User: The target is the PH domain of human A-kinase anchor protein 13.

Target sequence: KLVRDGSVFLKNAAGRLKEVQAVLLTDILVFLQEKDQKYIFASLDQKSTVISLKKLIVREVAHEEKGLFLISMGMTDPEMVEVHASSKEERNSWIQIIQDTIN

Starting nanobody, numbered sequentially along the chain: QVQLVESGGGMVQPGGSLRLSCAASGFTFIEALMSWVRRAPGKGPEWVSTILVEDGITSYADSVKGRFTISRDNAKNTLYLQMNSLKPEDTALYYCTAQARIRTPYYSGVRRYWGQGTQVTVSS

Backbone model:
């Protein structure tokens, strides 16, 4: 059920990056953050960051080689989330494995 | 300055059609995720349809599938909603909304913007 985990950054509406642990499962992508020496679900702009892979679209961010978009088309309020990896190569690796997991 | 301006609402009989438009400016239109959301009297907002503008990939609420078609004209920076076979329960204020990455000298990030809404009334 676990496909991959690793550190990434979530970008909020104010443009600030927050380091989180991404956990890719077969059916969801979850972001965790450390609080009081424990992991809790990360929040972005006061919203939970548990993302269903059902009808999920993954895209590169234009002019941002470390950036990718997660676009949830199957929710009652479709959302676009900007995620940054540590490098272009890591960004590409995340896109590939998320896309493979969706397929 | 981001602007979303809806038009095309009005009164129509059941079974009729309307086409809504949303003129967009102030962001890179092709990079946006754009949606129609409606608010019926006395009810909360209800998502209707979404298009990922660049790809043309669409999604619809079950209540409108087969009757409504979301589309866009990239040359005119305009979003559309073609509404066919209208029912009294489609009566609502219809909003255009966009999620787009905004880049200024001081920040960049994805933000959500709303239009003023256009009223659609379906009654005999």
């Amino acid at each position: 059920k676990l496909v991959r985990d690793g550190s990434v950054f979530l970008k909020n509406a104010a443009g600030r990056l927050k380091e989180v642990q991404a956990v890719l499962l077969t059916d969801i992508l979850v972001f965790l953050q450390e609080k009081d020496q424990k992991y809790i679900f990360a929040s972005l702009d006061q919203k939970s960051t548990v993302i269903s892979l059902k009808k999920l679209i993954v895209r590169e961010v234009a002019h941002e080689e470390k950036g990718l978009f997660l676009i949830s088309m199957g929710m009652t309020d479709p959302e676009m989330v900007e995620v940054h990896a540590s490098s272009k190569e890591e960004r590409n690796s995340w896109i590939q494995i998320i896309q493979d997991t969706i397929n | 300055q981001v602007q979303l301006v809806e038009s095309g609402g009005g009164m129509v009989q059941p079974g009729g059609s309307l086409r809504l438009s949303c003129a967009a400016s102030g962001f890179t239109f092709i990079e946006a995720l754009m949606s129609w959301v409606r608010r019926a009297p006395g009810k909360g907002p209800e998502w209707v349809s979404t298009i990922l503008v660049e790809d043309g990939i669409t999604s619809y609420a079950d209540s409108v599938k087969g009757r409504f078609t979301i589309s866009r004209d990239n040359a005119k920076n305009t979003l559309y909603l073609q509404m066919n076979s209208l029912k009294p329960e489609d009566t609502a204020l219809y909003y255009c909304t966009a999620q787009a990455r905004i880049r200024t000298p001081y920040y960049s990030g994805v933000r959500r913007y709303w239009g003023q809404g256009t009223q659609v009334t379906v009654s005999s």

Advisor: All structures and binding outcomes here are computed predictions, and none comes from an assay.

User: Is the nanobody's R112K mutant a gain or a loss for binding?

Advisor: A predicted gain, so it becomes the baseline. In the binder's CDR3 loop, R112 forms a salt bridge with target D77 and a hydrogen bond to the backbone of target P78. Lysine keeps the positive charge but only grazes target E79. These sparser contacts do not explain the improvement.

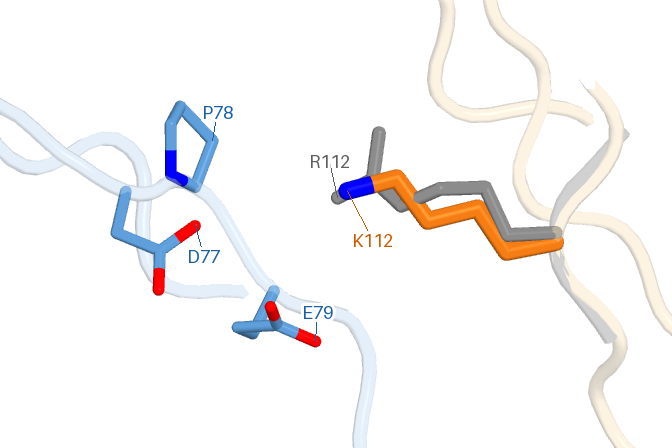
R112K with target D77, P78 and E79, showing the old side chain in gray, the new one in orange and target residues in blue. Throughout, dashed lines are the polar contacts of just the one model drawn; some don't hold up in repeat predictions, and the text doesn't count them.

User: Is the L33Y mutant a weaker or stronger partner for the target?

Advisor: Far weaker, the prediction suggests. L33, in CDR1, nestles against target I71, M73, P78, E79 and M80, a largely hydrophobic patch. With tyrosine there, the nanobody has no reliable modelled placement. The larger ring may fit poorly where leucine sits well, and the baseline keeps L33.

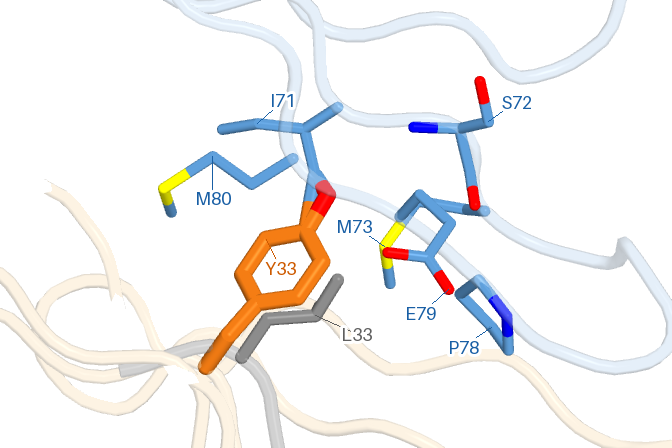
L33Y with target I71, S72, M73, P78, E79 and M80.

User: Is the interaction likely to be reinforced by L33I?

Advisor: No, it is predicted to be badly undermined, so leucine stays. Isoleucine still touches target I71 and M80 but loses M73, P78 and E79. Elsewhere, binder S59 loses its hydrogen bond to the target M73 backbone, and binder R101 loses its salt bridge with target E82, though it also escapes the like charge of target K11. Isoleucine matches leucine in size but branches closer to the backbone, so shape seems to matter here.

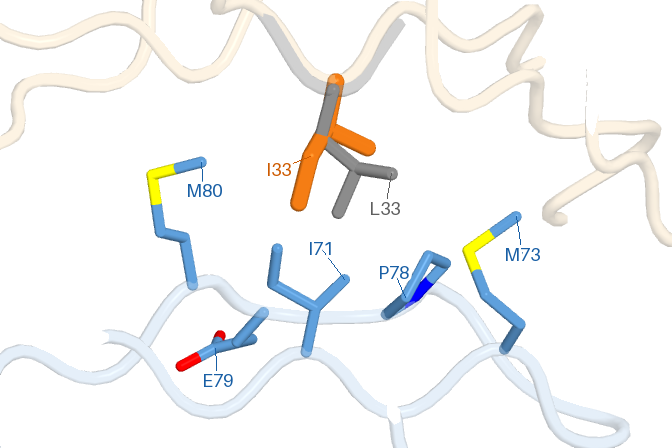
L33I with target I71, M73, P78, E79 and M80.

User: What does R111Q do to how well the binder recognises the target?

Advisor: Predicted recognition looks essentially the same, and the baseline is unchanged. R111, in CDR3, rests against target A13, whereas glutamine hydrogen bonds to that residue's backbone. Binder R101 also loses its salt bridge with target E64. The changes may offset each other, or each may matter little.

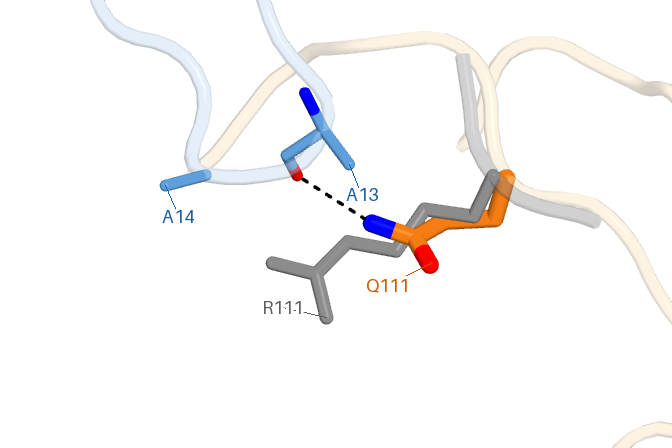
R111Q with target A13 and A14.

User: How would binding shift if the binder took on L52D?

Advisor: It is expected to weaken sharply, so the substitution is dropped. L52, in CDR2, lies against target I57, I71 and M73, and the aspartate mutant yields no dependable bound structure. A carboxylate would probably have to shed water against these nonpolar side chains with nothing to compensate.

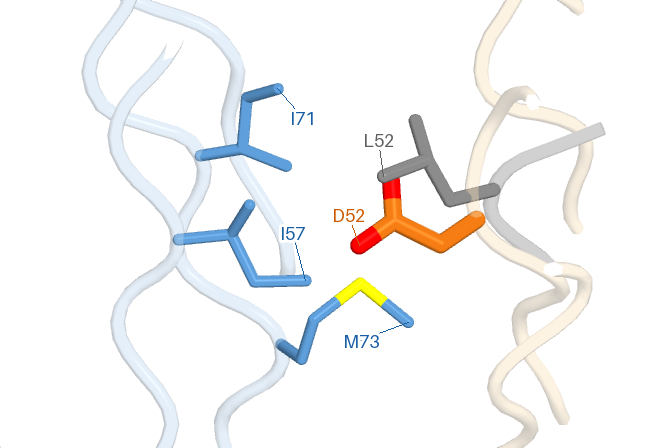
L52D laid onto the baseline's pose, with target I57, I71 and M73.

User: Would L33K strengthen how the binder grips the target?

Advisor: No, the modelled grip is much weaker, and L33 remains. Where leucine contacts target I71, M73, P78, E79 and M80, lysine leaves the whole docking arrangement uncertain. Its chain has a greasy stretch, but the charged tip is probably unwelcome in this patch, even with target E79 nearby.

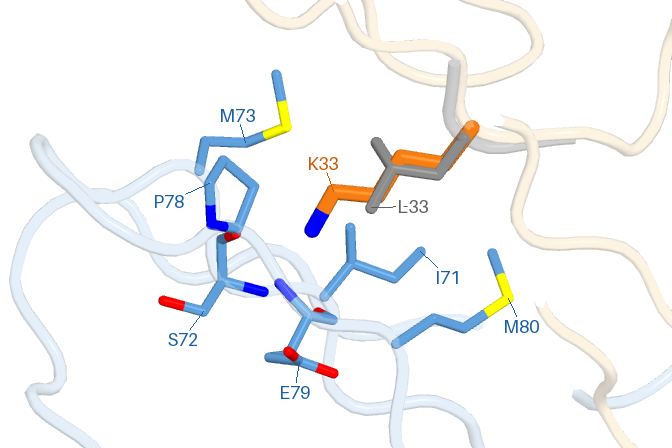
L33K with target I71, S72, M73, P78, E79 and M80.

User: In your view, is V110H a gain or a loss?

Advisor: A predicted loss, so valine stays. V110, in CDR3, sits against target F69 and M80, as does histidine. Binder R101 loses touch with target V61, while new contacts link binder W47 to target D77, binder I57 to target M73, and binder R103 to the target A62 backbone. Those additions do not rescue it, perhaps because a larger, more polar ring suits the hydrophobic pair less well.

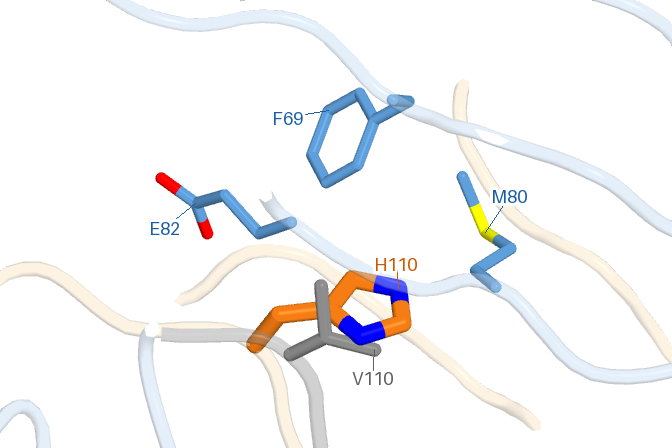
V110H with target F69, M80 and E82.

User: Does I102P make the nanobody a weaker or stronger partner?

Advisor: Stronger, according to the prediction, and the baseline becomes I102P/R112K. Neither isoleucine nor proline at this CDR3 position makes a lasting target contact, but others shift. Binder G109 gains a hydrogen bond between its backbone and that of target A13. Binder S108 loses its backbone hydrogen bond to target K11, and binder R101 loses its contact with target V61 and its salt bridge with target E82. Proline restricts backbone rotation, so it may help by holding the loop in a shape suited to binding.

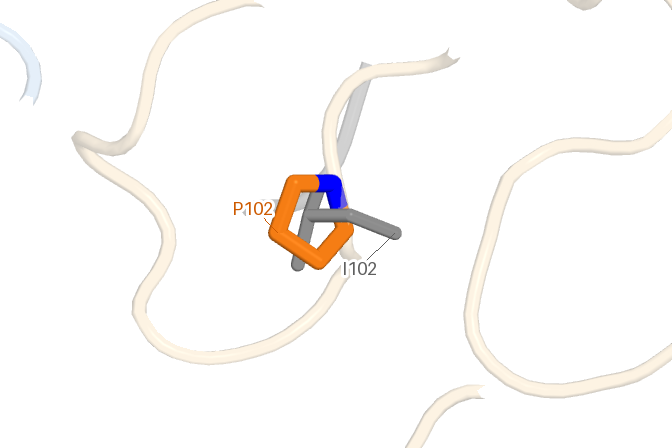
I102P, with no target residue close enough to be drawn.

User: Is T50R likely to reinforce the interaction?

Advisor: No, it is expected to undermine it, and T50 is retained. This CDR2 threonine lies against target M73 and P78. Arginine keeps touching M73, hydrogen bonds to the backbones of target S72 and G74, and forms a salt bridge with target E79, as binder K112 now does too. However, target P78 loses its contacts with binder positions 33, 47 and 50, along with its backbone hydrogen bond to binder Q99. The long side chain seems to buy polar contacts at the cost of a more valuable fit around that proline.

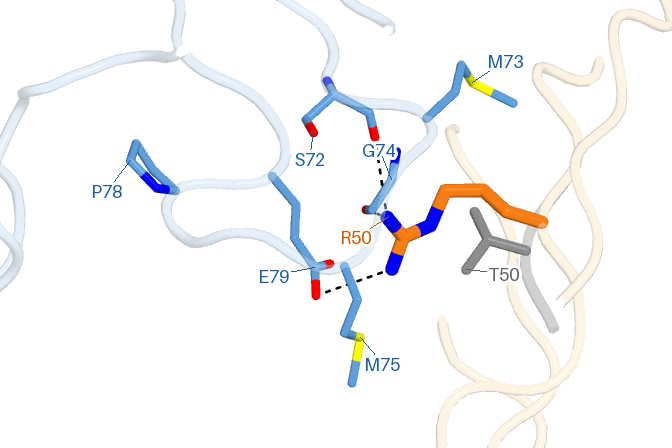
T50R with target S72, M73, G74, M75, P78 and E79.

User: On the I102P/R112K baseline, how does L33Y affect recognition?

Advisor: Predicted recognition suffers greatly, so leucine is kept. Here L33 touches target I71, P78, E79 and M80. Tyrosine keeps these, adds target S72 and M73, and hydrogen bonds to the S72 backbone, while binder T50 parts from target P78. The ring reaches further, but its bulk may disturb the surrounding fit.

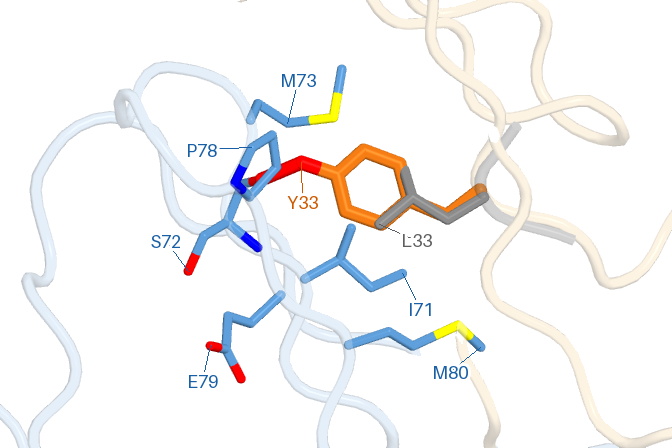
L33Y with target I71, S72, M73, P78, E79 and M80.

User: Which way would binding move with L52R?

Advisor: It is predicted to weaken greatly, and the baseline stands. Leucine rests on target I57 and I71, whereas the arginine mutant cannot be placed on the target with any certainty. Since aspartate fares similarly, the likely problem is putting either charge against these hydrophobic residues.

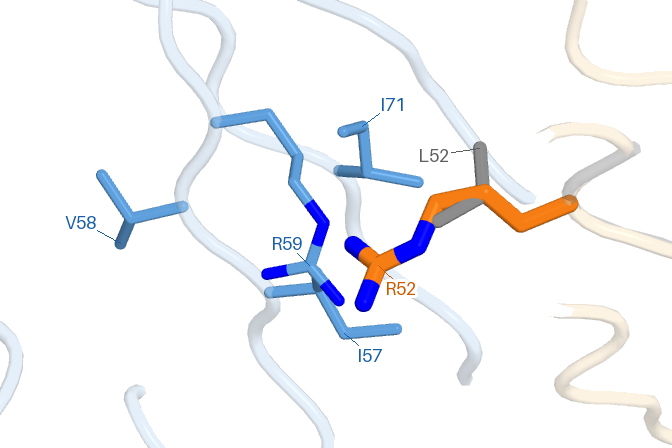
L52R laid onto the baseline's pose, with target I57, V58, R59 and I71.

User: Would V110R tighten the binder's grip?

Advisor: No, the computed grip weakens, so V110 stays. Arginine still meets target F69 and M80, but binder R101 loses its hydrogen bond to the target A62 backbone, its salt bridge with target E64 and its contact with F69. Binder W47 picks up target G74, and binder K65 comes near the like charge of target K55. As with histidine, a larger polar side chain appears to unsettle binder R101.

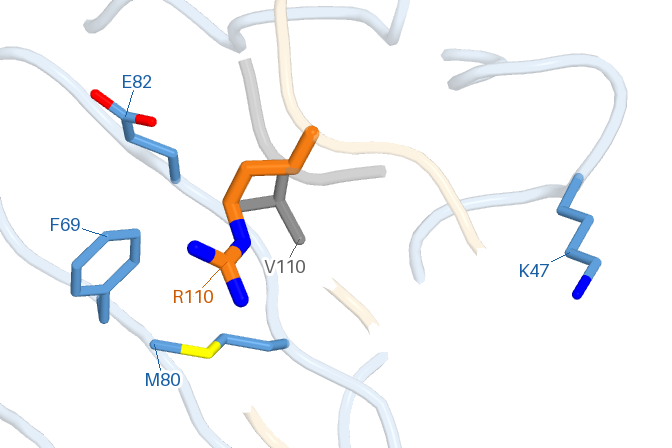
V110R with target K47, F69, M80 and E82.

User: Does Y107R count as a gain or a loss for binding?

Advisor: Seemingly neither. The prediction is a wash, and tyrosine remains. Y107, in CDR3, only brushes target K11 and G15. Arginine makes a hydrogen bond to K11 through its own backbone, which needs no particular side chain. That suggests the side chain here contributes little.

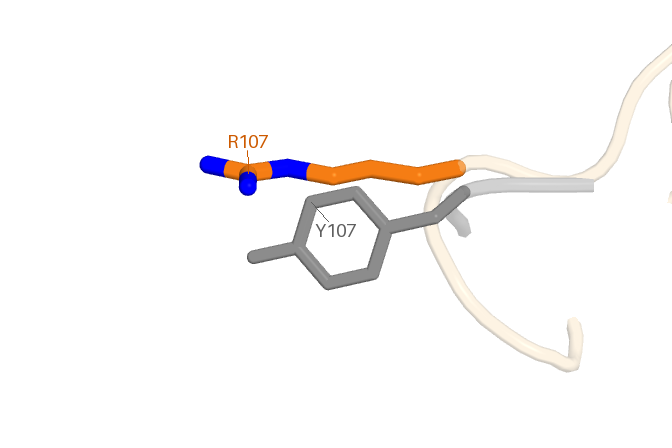
Y107R, with no target residue close enough to be drawn.

User: With P102 in place, is the L33I mutant a weaker or stronger partner?

Advisor: Weaker, as modelled, so it is not carried forward. Isoleucine holds on to target I71 and M80 but gives up leucine's contacts with target P78 and E79. The penalty is milder than on the earlier baseline, yet both results suggest that leucine's shape spans this patch better.

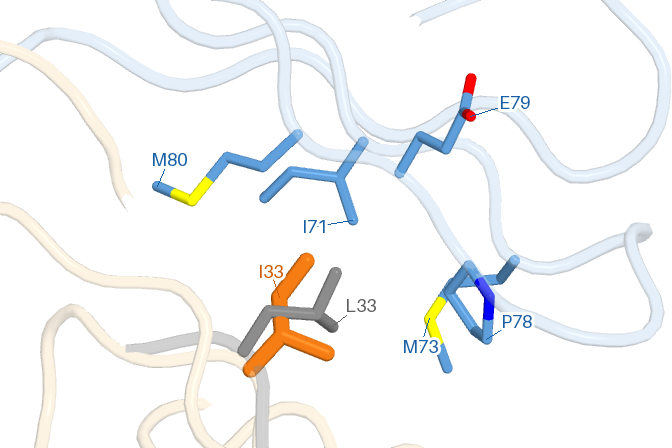
L33I with target I71, M73, P78, E79 and M80.

User: Is the interaction likely to be reinforced by K112R?

Advisor: Yes, it is predicted to be reinforced, and the restored arginine joins P102 in the baseline. In this setting both lysine and arginine form a salt bridge with target D77. With arginine, binder W47 also touches D77, and binder I57 meets target M73. The opposite substitution is favored in the starting design, so the preference may depend on the loop's shape with P102, or may reflect variation among predictions.

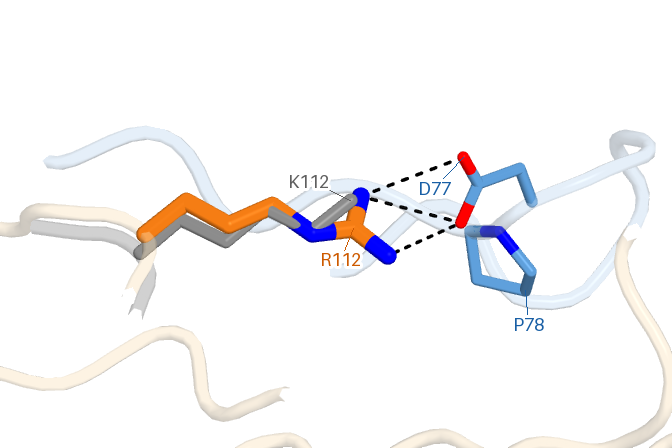
K112R with target D77 and P78.

User: What is the effect of L33P on recognition of the target?

Advisor: Recognition is expected to suffer severely, and the baseline holds. Leucine's contacts with target I71, P78, E79 and M80 give way to a complex with no trustworthy arrangement. Proline is shorter and lacks a backbone hydrogen bond donor, so it may both leave the patch unfilled and distort the binder locally.

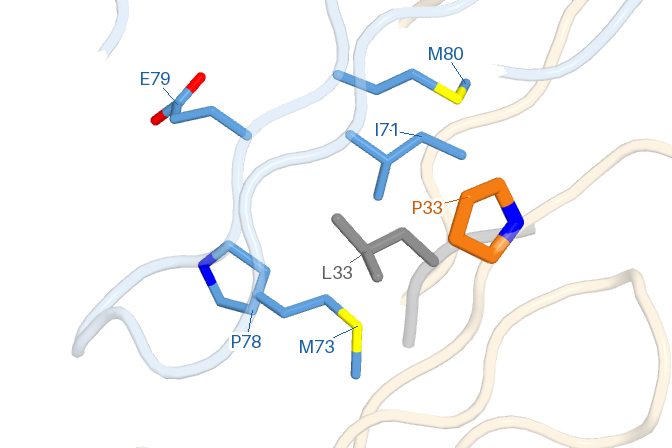
L33P with target I71, M73, P78, E79 and M80.

User: Which design comes out best overall?

Advisor: The one carrying only I102P, since position 112 is back to arginine. Its predicted binding is far better than the starting design's, and its interface is modelled with confidence.

Final sequence: QVQLVESGGGMVQPGGSLRLSCAASGFTFIEALMSWVRRAPGKGPEWVSTILVEDGITSYADSVKGRFTISRDNAKNTLYLQMNSLKPEDTALYYCTAQARPRTPYYSGVRRYWGQGTQVTVSS

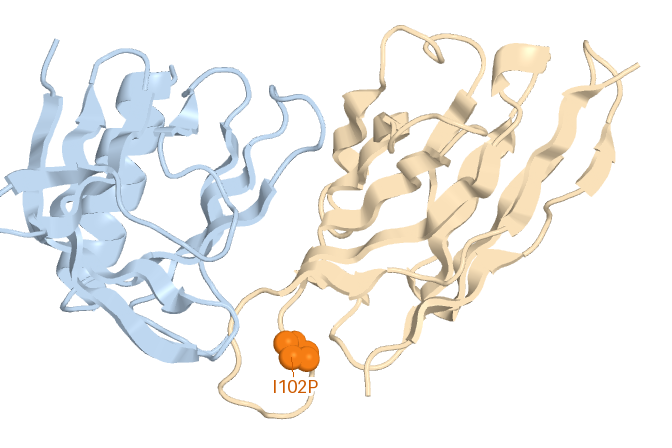
The whole final complex, with the target in pale blue, the binder in pale orange and the I102P side chain as orange spheres.

User: What does this target want from a binder?

Advisor: The predictions favor a closely fitted hydrophobic core: binder L33 against target I71, P78, E79 and M80, binder L52 against target I57 and I71, and compact binder V110 against target F69 and M80. Binder W47 and a small T50 complete the fit around target P78.

Around that core, the favored design has binder Q99 hydrogen bonding to the target P78 and M80 backbones, and salt bridges from binder D55, R101 and R112 to target R59, E64 and D77, respectively. Of these, only position 112 is varied. Proline is favored at binder position 102, probably for shaping CDR3, while positions 107 and 111 each tolerate the one substitution tried.

The predictions argue against tyrosine, lysine, proline or even isoleucine at binder position 33, either charge at 52, and larger polar side chains at 50 or 110, even when these add contacts.